Swapping side chains on an antibody against a DUF4440 protein

The target was a DUF4440 domain-containing protein from Gammaproteobacteria: MSDLSDIKKTREHWYTAYFQGDTDVLQKIEASDFYVTSPKGKEDRVTRYDTIKQAMEKGKWFKTSITLEEDALEYLLNDRKAMVLGHGRTIENGAPLLEMAFEEKWVKSKSGWQVQALHLNKVS

The starting antibody Fv, with heavy (H:) and light (L:) chains each numbered sequentially, was: VH: EVQLVESGGGVVQPGGSLRLSCVASGFTLSSSDMNWVRQAPGKGLEWVAFVKPGKDKQYYAESVRGRFTISRDDSKNTVFLQMDSLRPEDTAIYYCAKTPVYPFSSDGGFQFAHWGQGTLVTVSS VL: QSALTQPASVSGSPGQSITISCTGTSSDIGDDDSFSWYRQHPGEAPKAIIFDNEFRVSGISNRFSGSKFGNTASLTISGLQAEDEADYYCAAAATKYNALFGGGTKVTVL

The two are predicted to dock like this:
Amino acid sequence: MSDLSDIKKTREHWYTAYFQGDTDVLQKIEASDFYVTSPKGKEDRVTRYDTIKQAMEKGKWFKTSITLEEDALEYLLNDRKAMVLGHGRTIENGAPLLEMAFEEKWVKSKSGWQVQALHLNKVS
Amino acid sequence: EVQLVESGGGVVQPGGSLRLSCVASGFTLSSSDMNWVRQAPGKGLEWVAFVKPGKDKQYYAESVRGRFTISRDDSKNTVFLQMDSLRPEDTAIYYCAKTPVYPFSSDGGFQFAHWGQGTLVTVSS
Amino acid sequence: QSALTQPASVSGSPGQSITISCTGTSSDIGDDDSFSWYRQHPGEAPKAIIFDNEFRVSGISNRFSGSKFGNTASLTISGLQAEDEADYYCAAAATKYNALFGGGTKVTVL
């Protein structure tokens, strides 16, 4: 399979694991130095997983049919790294829930493609 | 799929005016920076102008500042270039171009991911 | 208005590798030093090849690669083929509000 096809497939698994709160699967897809940056600051992988686990215990993580719509996707790659740029929105029961611009940085490891960074900003 | 379709080109005398349109589809125009780039016959590419999302966020090449006005109507998925006081050196194919959407767009730069097929403007007497 | 210097032409034989340079001055190139590359076949609109110095836009053959040293960007085409015959332009930001293109390089496949 091509690098682009592998990245697209892994991204689908990544989003599925995230909305399910499956930190075991996230740990396999996200690089060990993975972080998220937003206007509120930088969040490392450990903090991210603790937040997900606590929300899952309290029943406050995503529970219902959530769908992801994306537009303006740009895939940029070389043999070792990739970037995915775009605009996305989550839809709950037919209504938009969250709308973001994003930049994903991917790296190719021995075990396959992993996401190394996610940069987010809310769109107006 | 992203599509950009330019129109409004034609032949005009020096000192005249034209208004170009770029109709966009396949993406959310209101989140994107949009550009005009031109190419004189037999010459290279020259960036002309861009407009950011939001109010009064237009920027111009020095060669056209004060004569050209870029604008957008996001409800119609359309970007415009109003060209006034046209000169023979404005003769070119005018392309509409879209940059990627970045979360922090101030550092995304001028990376023209999608281009229309262009519209020809000829300024001659 | 050209602030980025490219050679006027580069040629090579099928199967060879060629490199196109694009040089700015430190006063003309913004702090991010991010170069992009575009290919234009005769009679067609430009098409993006490389963004951010080294990343291929999806759909572009891995025969194309980009790099940057100082204020010089390079586009390399390996395994040269007849369809690579085209004009190639580099671009970079002069400021956050102004863009520059190189003068273009005509690639000929012999």

Every structure and binding effect described here was a computational prediction, not a measurement.

The first variant was L:K96E, in CDR-L3, where the lysine had no stable contact with the target. It was predicted to underperform the starting design, which remained the template, the best design so far. The glutamate made no stable contact either, so the contacts did not explain the cost of this charge reversal.

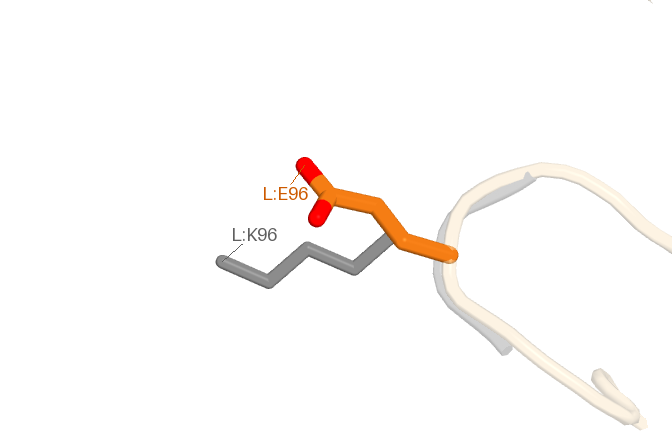
L:K96E, with no target residue near enough to draw; close-ups show old side chains in gray, new ones in orange and target residues in blue. Each close-up shows one of several predicted models, with close polar atoms joined by dashes; only those that persist from model to model count as bonds in the text.

H:F104D replaced a CDR-H3 phenylalanine that lay against the target's Ser38, Pro39 and Asn121 (residues without a prefix are the target's). The swap made the antibody a better predicted binder and became the template. The aspartate had no lasting contact, so no new interaction accounted for the gain. Perhaps the small, polar side chain suited the loop better than a bulky ring.

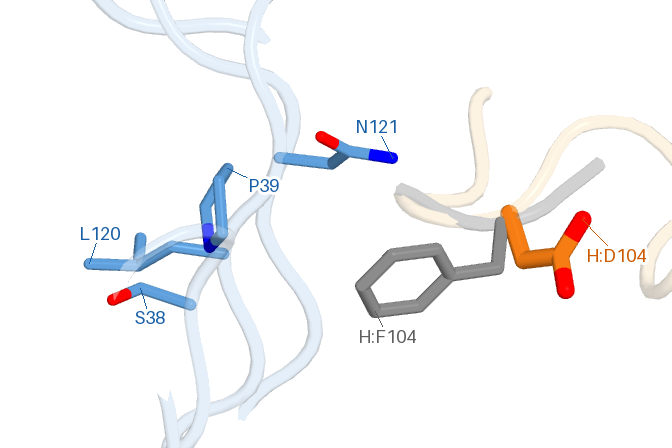
H:F104D near target Ser38, Pro39, Leu120 and Asn121.

Next door, H:P103E changed a proline that nestled against Ala101, Phe102, Glu103, His119 and Leu120 and hydrogen-bonded to Asn121 through its backbone. Predicted binding was far weaker than the template's. The glutamate kept only some packing on Asn121. Proline's compact ring probably both fitted these strands and held the loop in shape, neither of which a flexible, charged side chain would do well.

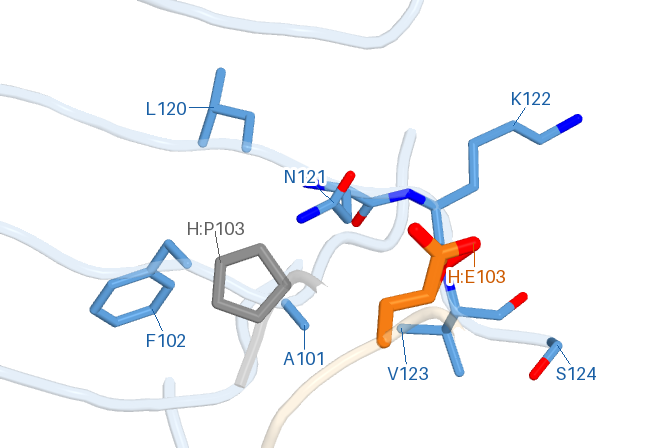
H:P103E with target Ala101, Phe102, Leu120 and Asn121.

In H:T28Q + H:V101Q, the CDR-H1 threonine had hydrogen-bonded to Asp71 and leaned on His87, while the CDR-H3 valine had touched Gly86. The computed verdict on binding was unfavorable. H:Gln101 reached Gly86 and His87, and H:Tyr102 picked up Glu103, but H:Gln28 only grazed the target and H:Pro100 lost Leu85. The missing hydrogen bonds may have outweighed the gains, though neither swap was tested alone.

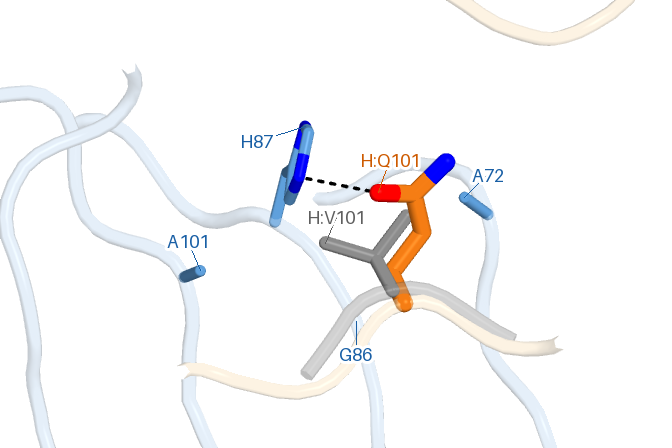
H:V101Q with target Ala72, Gly86, His87 and Ala101.

H:P53I altered a CDR-H2 proline with no regular target contact. The variant ranked about level with the template for predicted binding and was not kept. The isoleucine also stayed clear of the target. Elsewhere H:Thr28 slipped off His87 and H:Asp107 came near the like-charged Glu103, apparently at little cost.

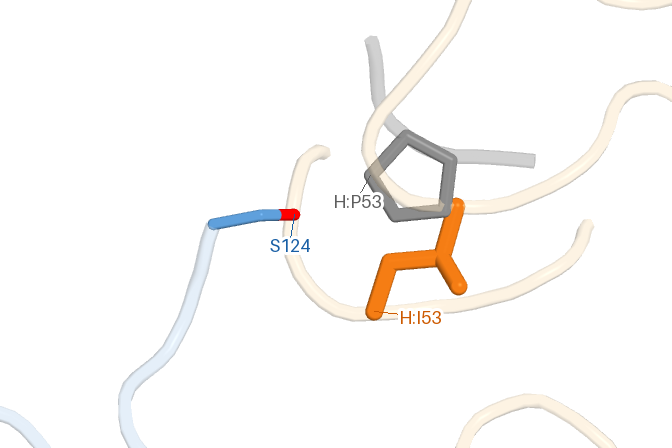
H:P53I near target Ser124.

H:F27Y + L:E54L + L:R56H involved both chains. H:Phe27 had rested on Ala72. In CDR-L2, L:Glu54 had hydrogen-bonded to Asn78, and L:Arg56 had paired backbones with Leu77 and formed a salt bridge with Asp79. This variant was expected to bind far less avidly than the template. No reliable binding pose emerged, so there were no new contacts to read. Losing polar partners for the target's Asn78 and Asp79 was one possible cause.

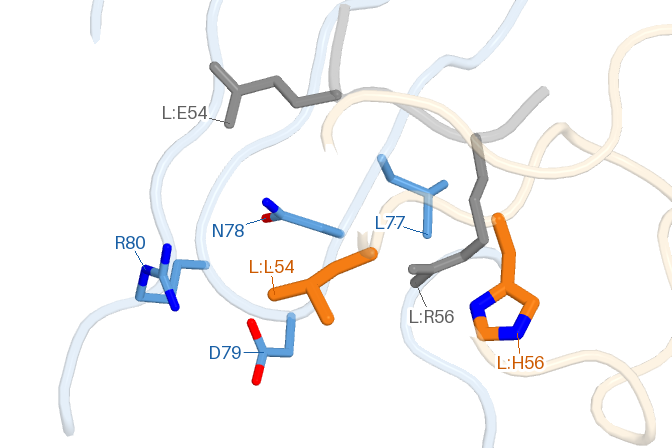
L:R56H + L:E54L with target Leu77, Asn78, Asp79 and Arg80.

L:F55D swapped the CDR-L2 phenylalanine that spread across Leu76, Leu77, Lys81, Ala82 and Met83. It was predicted to underperform the template badly, and it could not be placed on the target with confidence. Leucine, methionine and the stem of a lysine make a greasy surface, and covering that with a short, charged group was probably costly.

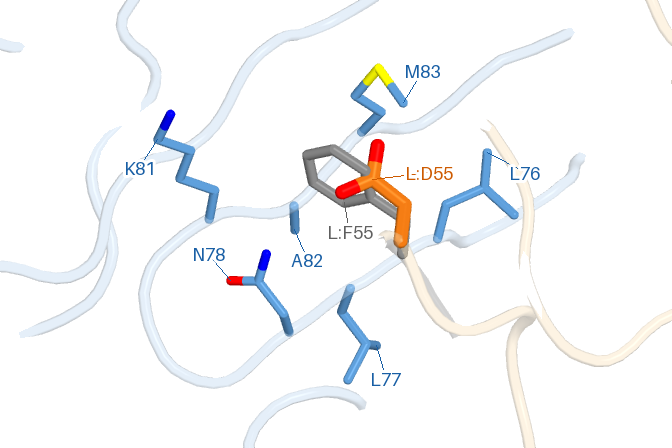
L:F55D, overlaid on the template's pose, with target Leu76, Leu77, Lys81 and Met83.

H:F27V + H:V101Y + H:Y102I changed residues that sat on Ala72, Gly86 and Leu85, respectively. Together they made a much poorer predicted binder. H:Val27 still met Ala72 and H:Tyr101 touched Ala101, but H:Ile102 hardly reached Leu85. H:Thr28 lost its side-chain hydrogen bond to Asp71 and its packing on His87, and H:Pro103 lost its bond to Asn121. Rearranging the bulk in CDR-H3 may have unseated both heavy-chain loops.

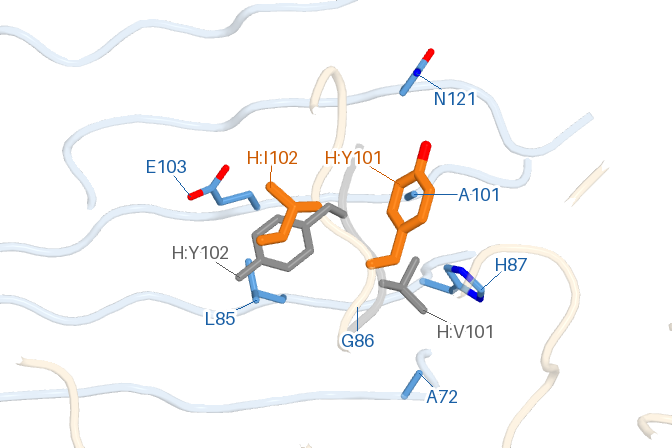
H:V101Y + H:Y102I with target Leu85, Gly86, His87, Ala101 and Glu103.

H:T28R + H:S31N + H:G109R replaced the threonine bonded to Asp71, a CDR-H1 serine that just brushed His87 and Val123, and a CDR-H3 glycine with no stable contact. Predicted binding came out stronger, and all three swaps entered the template. H:Arg28 formed a salt bridge with Glu99, despite lying near the positive Arg89. H:Asn31 packed against His87 and hydrogen-bonded to it, while H:Arg109 found no steady partner. The longer polar side chains in CDR-H1 were the likeliest source of the gain, though none was isolated.

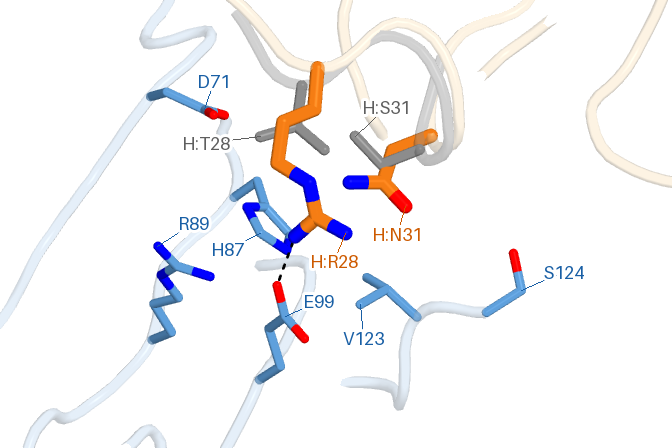
H:T28R + H:S31N with target Asp71, His87, Arg89 and Glu99.

In H:G26L + L:D52N + L:F55V, the glycine had skimmed Asp71 and Ala72, the aspartate had touched Met83, and the phenylalanine had covered the patch around Leu76. The modelled verdict was strongly unfavorable, and no trustworthy pose was found. Valine may have been too short to cover the patch, but the other swaps could also have contributed.

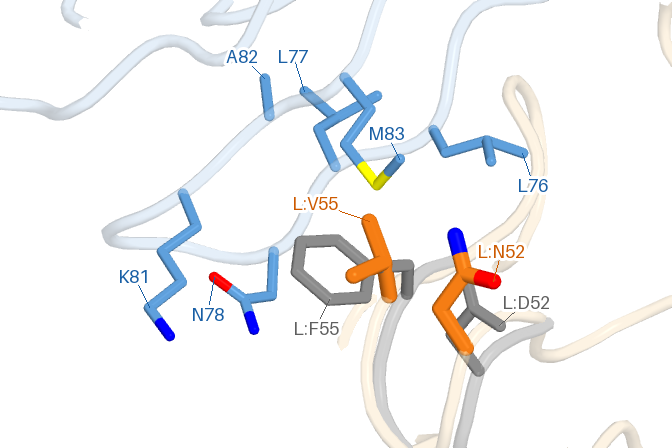
L:F55V + L:D52N with target Leu76, Leu77, Lys81 and Met83.

L:F55I changed only that phenylalanine, which in this template contacted Leu76, Leu77, Asn78, Lys81 and Met83. It ranked far below the template for predicted binding. The isoleucine held Leu76, Leu77 and Lys81 but missed Asn78 and Met83. L:Glu54 traded its hydrogen bond to Asn78 for a salt bridge with Lys81, and L:Arg56 settled against Asn78. Being hydrophobic was evidently not enough. Isoleucine branches right beside the backbone, which may have been the wrong shape here.

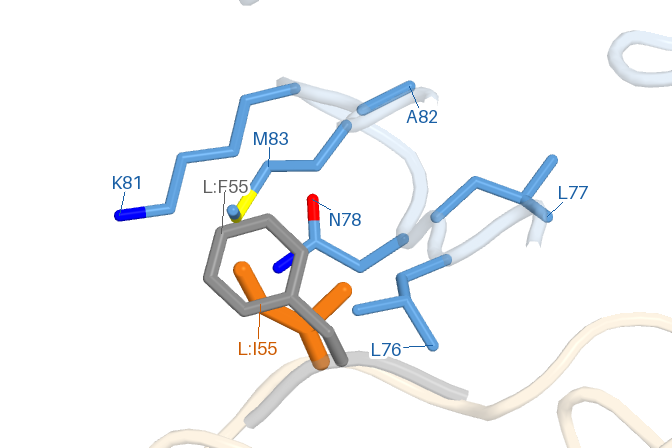
L:F55I with target Leu76, Leu77, Asn78, Lys81 and Met83.

H:V101A + L:F55Q + L:R56W replaced the valine on Gly86, the same phenylalanine, and the arginine that held Leu77 and Asp79. The variant was expected to bind much less avidly than the template and gave no dependable pose. A polar glutamine on the greasy patch was a plausible culprit, although the three effects could not be separated.

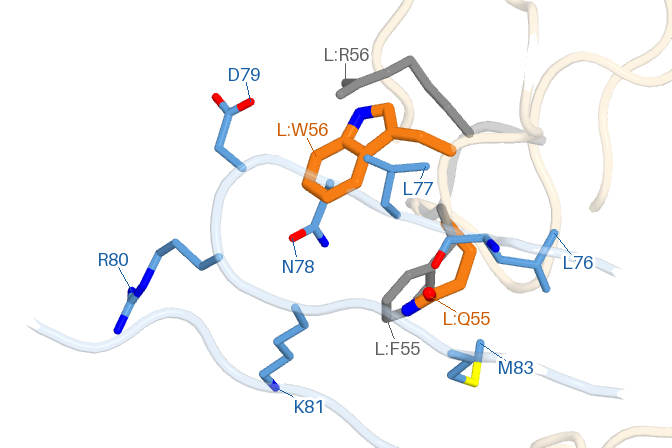
L:R56W + L:F55Q, overlaid on the template's pose, with target Leu76, Leu77, Asp79 and Met83.

L:E54S + L:R56W changed the glutamate bonded to Asn78 and the arginine paired with Asp79, leaving the phenylalanine between them. It underperformed the template in predicted binding. The tryptophan kept the backbone hydrogen bond to Leu77 and lay against Leu77 and Asn78, while the serine scarcely reached either. The added packing apparently did not make up for the lost polar contacts.

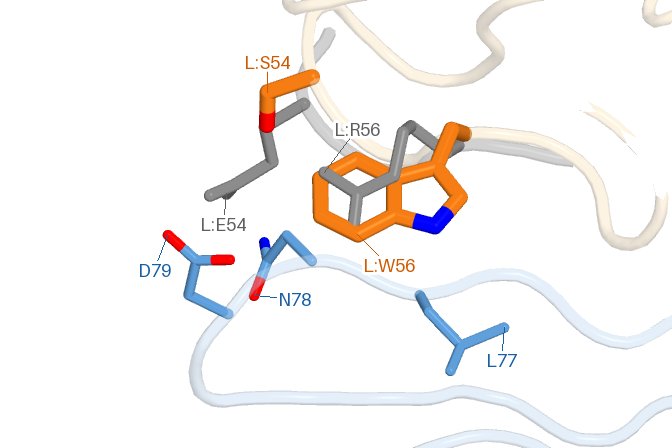
L:R56W + L:E54S with target Leu77, Asn78 and Asp79.

H:F27I + L:F55L exchanged two phenylalanines, one on Ala72 and one on the patch around Leu76. The pair made a better predicted binder and became the template. H:Ile27 kept Ala72, and L:Leu55 kept all the ring's partners, including Asn78 and Met83. H:Val101 gained His87, H:Tyr102 gained Glu103, and L:Glu54 formed a salt bridge with Arg80, while the bridges from H:Lys98 to Glu74 and L:Arg56 to Asp79 were lost. Like phenylalanine, leucine branches one carbon farther out than isoleucine, which may explain why it fitted. Either swap could have supplied the gain.

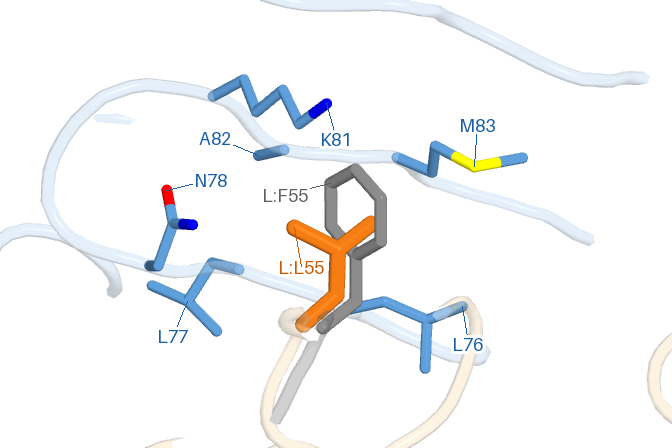
L:F55L with target Leu76, Leu77, Asn78, Lys81 and Met83.

In H:P100G + L:D52A + L:E54Y, the proline had sat on Glu74 and Leu85, and the aspartate had lightly touched Met83. The glutamate by now engaged Asn78, Arg80 and Lys81. Predicted binding was far weaker than the template's. Each new residue made only glancing contact, and H:Tyr102 lost Glu103, although H:Lys98 regained Glu74. Tyrosine could not supply a negative charge to the basic pair, and glycine removed packing and probably loosened CDR-H3.

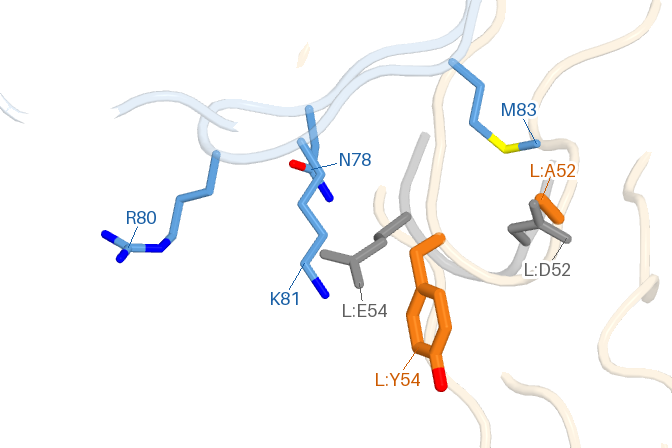
L:E54Y + L:D52A with target Asn78, Arg80, Lys81 and Met83.

H:G54N + H:P100L + H:V101P replaced a CDR-H2 glycine with no stable contact, the proline on Glu74 and Leu85, and the valine on Gly86, His87 and Ala101. The computed verdict was roughly neutral, and the template stayed. H:Leu100 kept the proline's partners and added Leu76, H:Pro101 shifted to Glu74 and Leu85, H:Tyr102 reached Met83, and H:Asn54 brushed Ser124. Against that, H:Asn31 lost its bond to His87, L:Val57 left Leu76, and H:Asp107 neared Glu103. Gains and losses seemed to cancel.

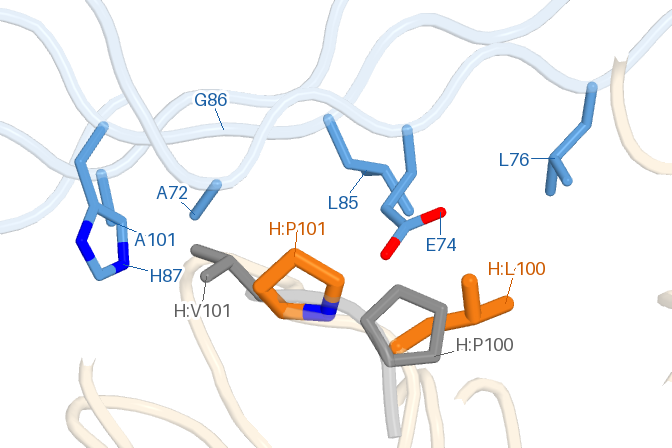
H:V101P + H:P100L with target Glu74, Leu76, Leu85, Gly86 and His87.

The best design overall carried H:F27I + H:T28R + H:S31N + H:F104D + H:G109R + L:F55L. It had a confidently modelled interface and was predicted to bind far better than the start.

Its sequence was: VH: EVQLVESGGGVVQPGGSLRLSCVASGIRLSNSDMNWVRQAPGKGLEWVAFVKPGKDKQYYAESVRGRFTISRDDSKNTVFLQMDSLRPEDTAIYYCAKTPVYPDSSDGRFQFAHWGQGTLVTVSS VL: QSALTQPASVSGSPGQSITISCTGTSSDIGDDDSFSWYRQHPGEAPKAIIFDNELRVSGISNRFSGSKFGNTASLTISGLQAEDEADYYCAAAATKYNALFGGGTKVTVL

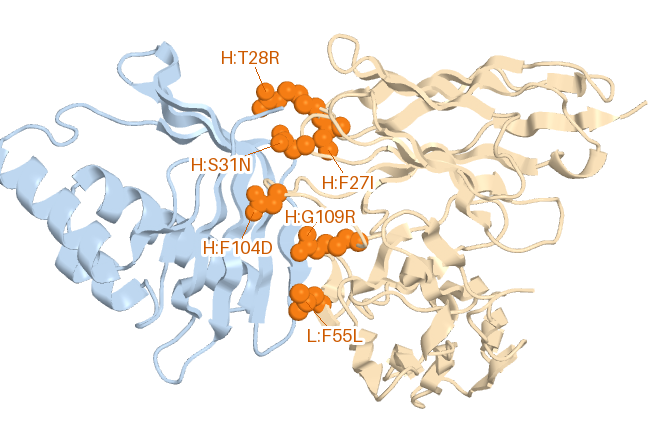
The final complex, with the target in pale blue, the antibody in pale orange and the side chains that differ from the start as orange spheres.

On the light chain, the predictions favored leucine or phenylalanine at L:55, covering the target's Leu76, Leu77, Lys81 and Met83. Aspartate and isoleucine each fared badly there, as did variants containing valine or glutamine. They also favored keeping an acidic L:Glu54 facing Asn78, Arg80 and Lys81. L:Arg56 and L:Ser58 gripped the target's strand through backbone hydrogen bonds to Leu77 and Tyr75, with L:Phe51 and L:Val57 on Leu76.

In CDR-H3, the predictions favored proline over glutamate at H:103, against the strands bearing Phe102 and Asn121, and aspartate over phenylalanine at H:104. Nonpolar side chains at H:100 and H:101 and tyrosine at H:102 covered the surface around Leu85, and variants with glycine at H:100 or alanine, glutamine or tyrosine at H:101 lost ground. In CDR-H1, the favored design had a hydrophobic H:Ile27 on Ala72, a positive H:Arg28 bridging Asp71 and Glu99, and H:Asn31 hydrogen-bonding to His87 and the target's tail at Ser124, although these swaps were only tested in groups. Above all, the predictions argued against putting an acid on the hydrophobic patches, or a side chain that branches beside the backbone at L:55.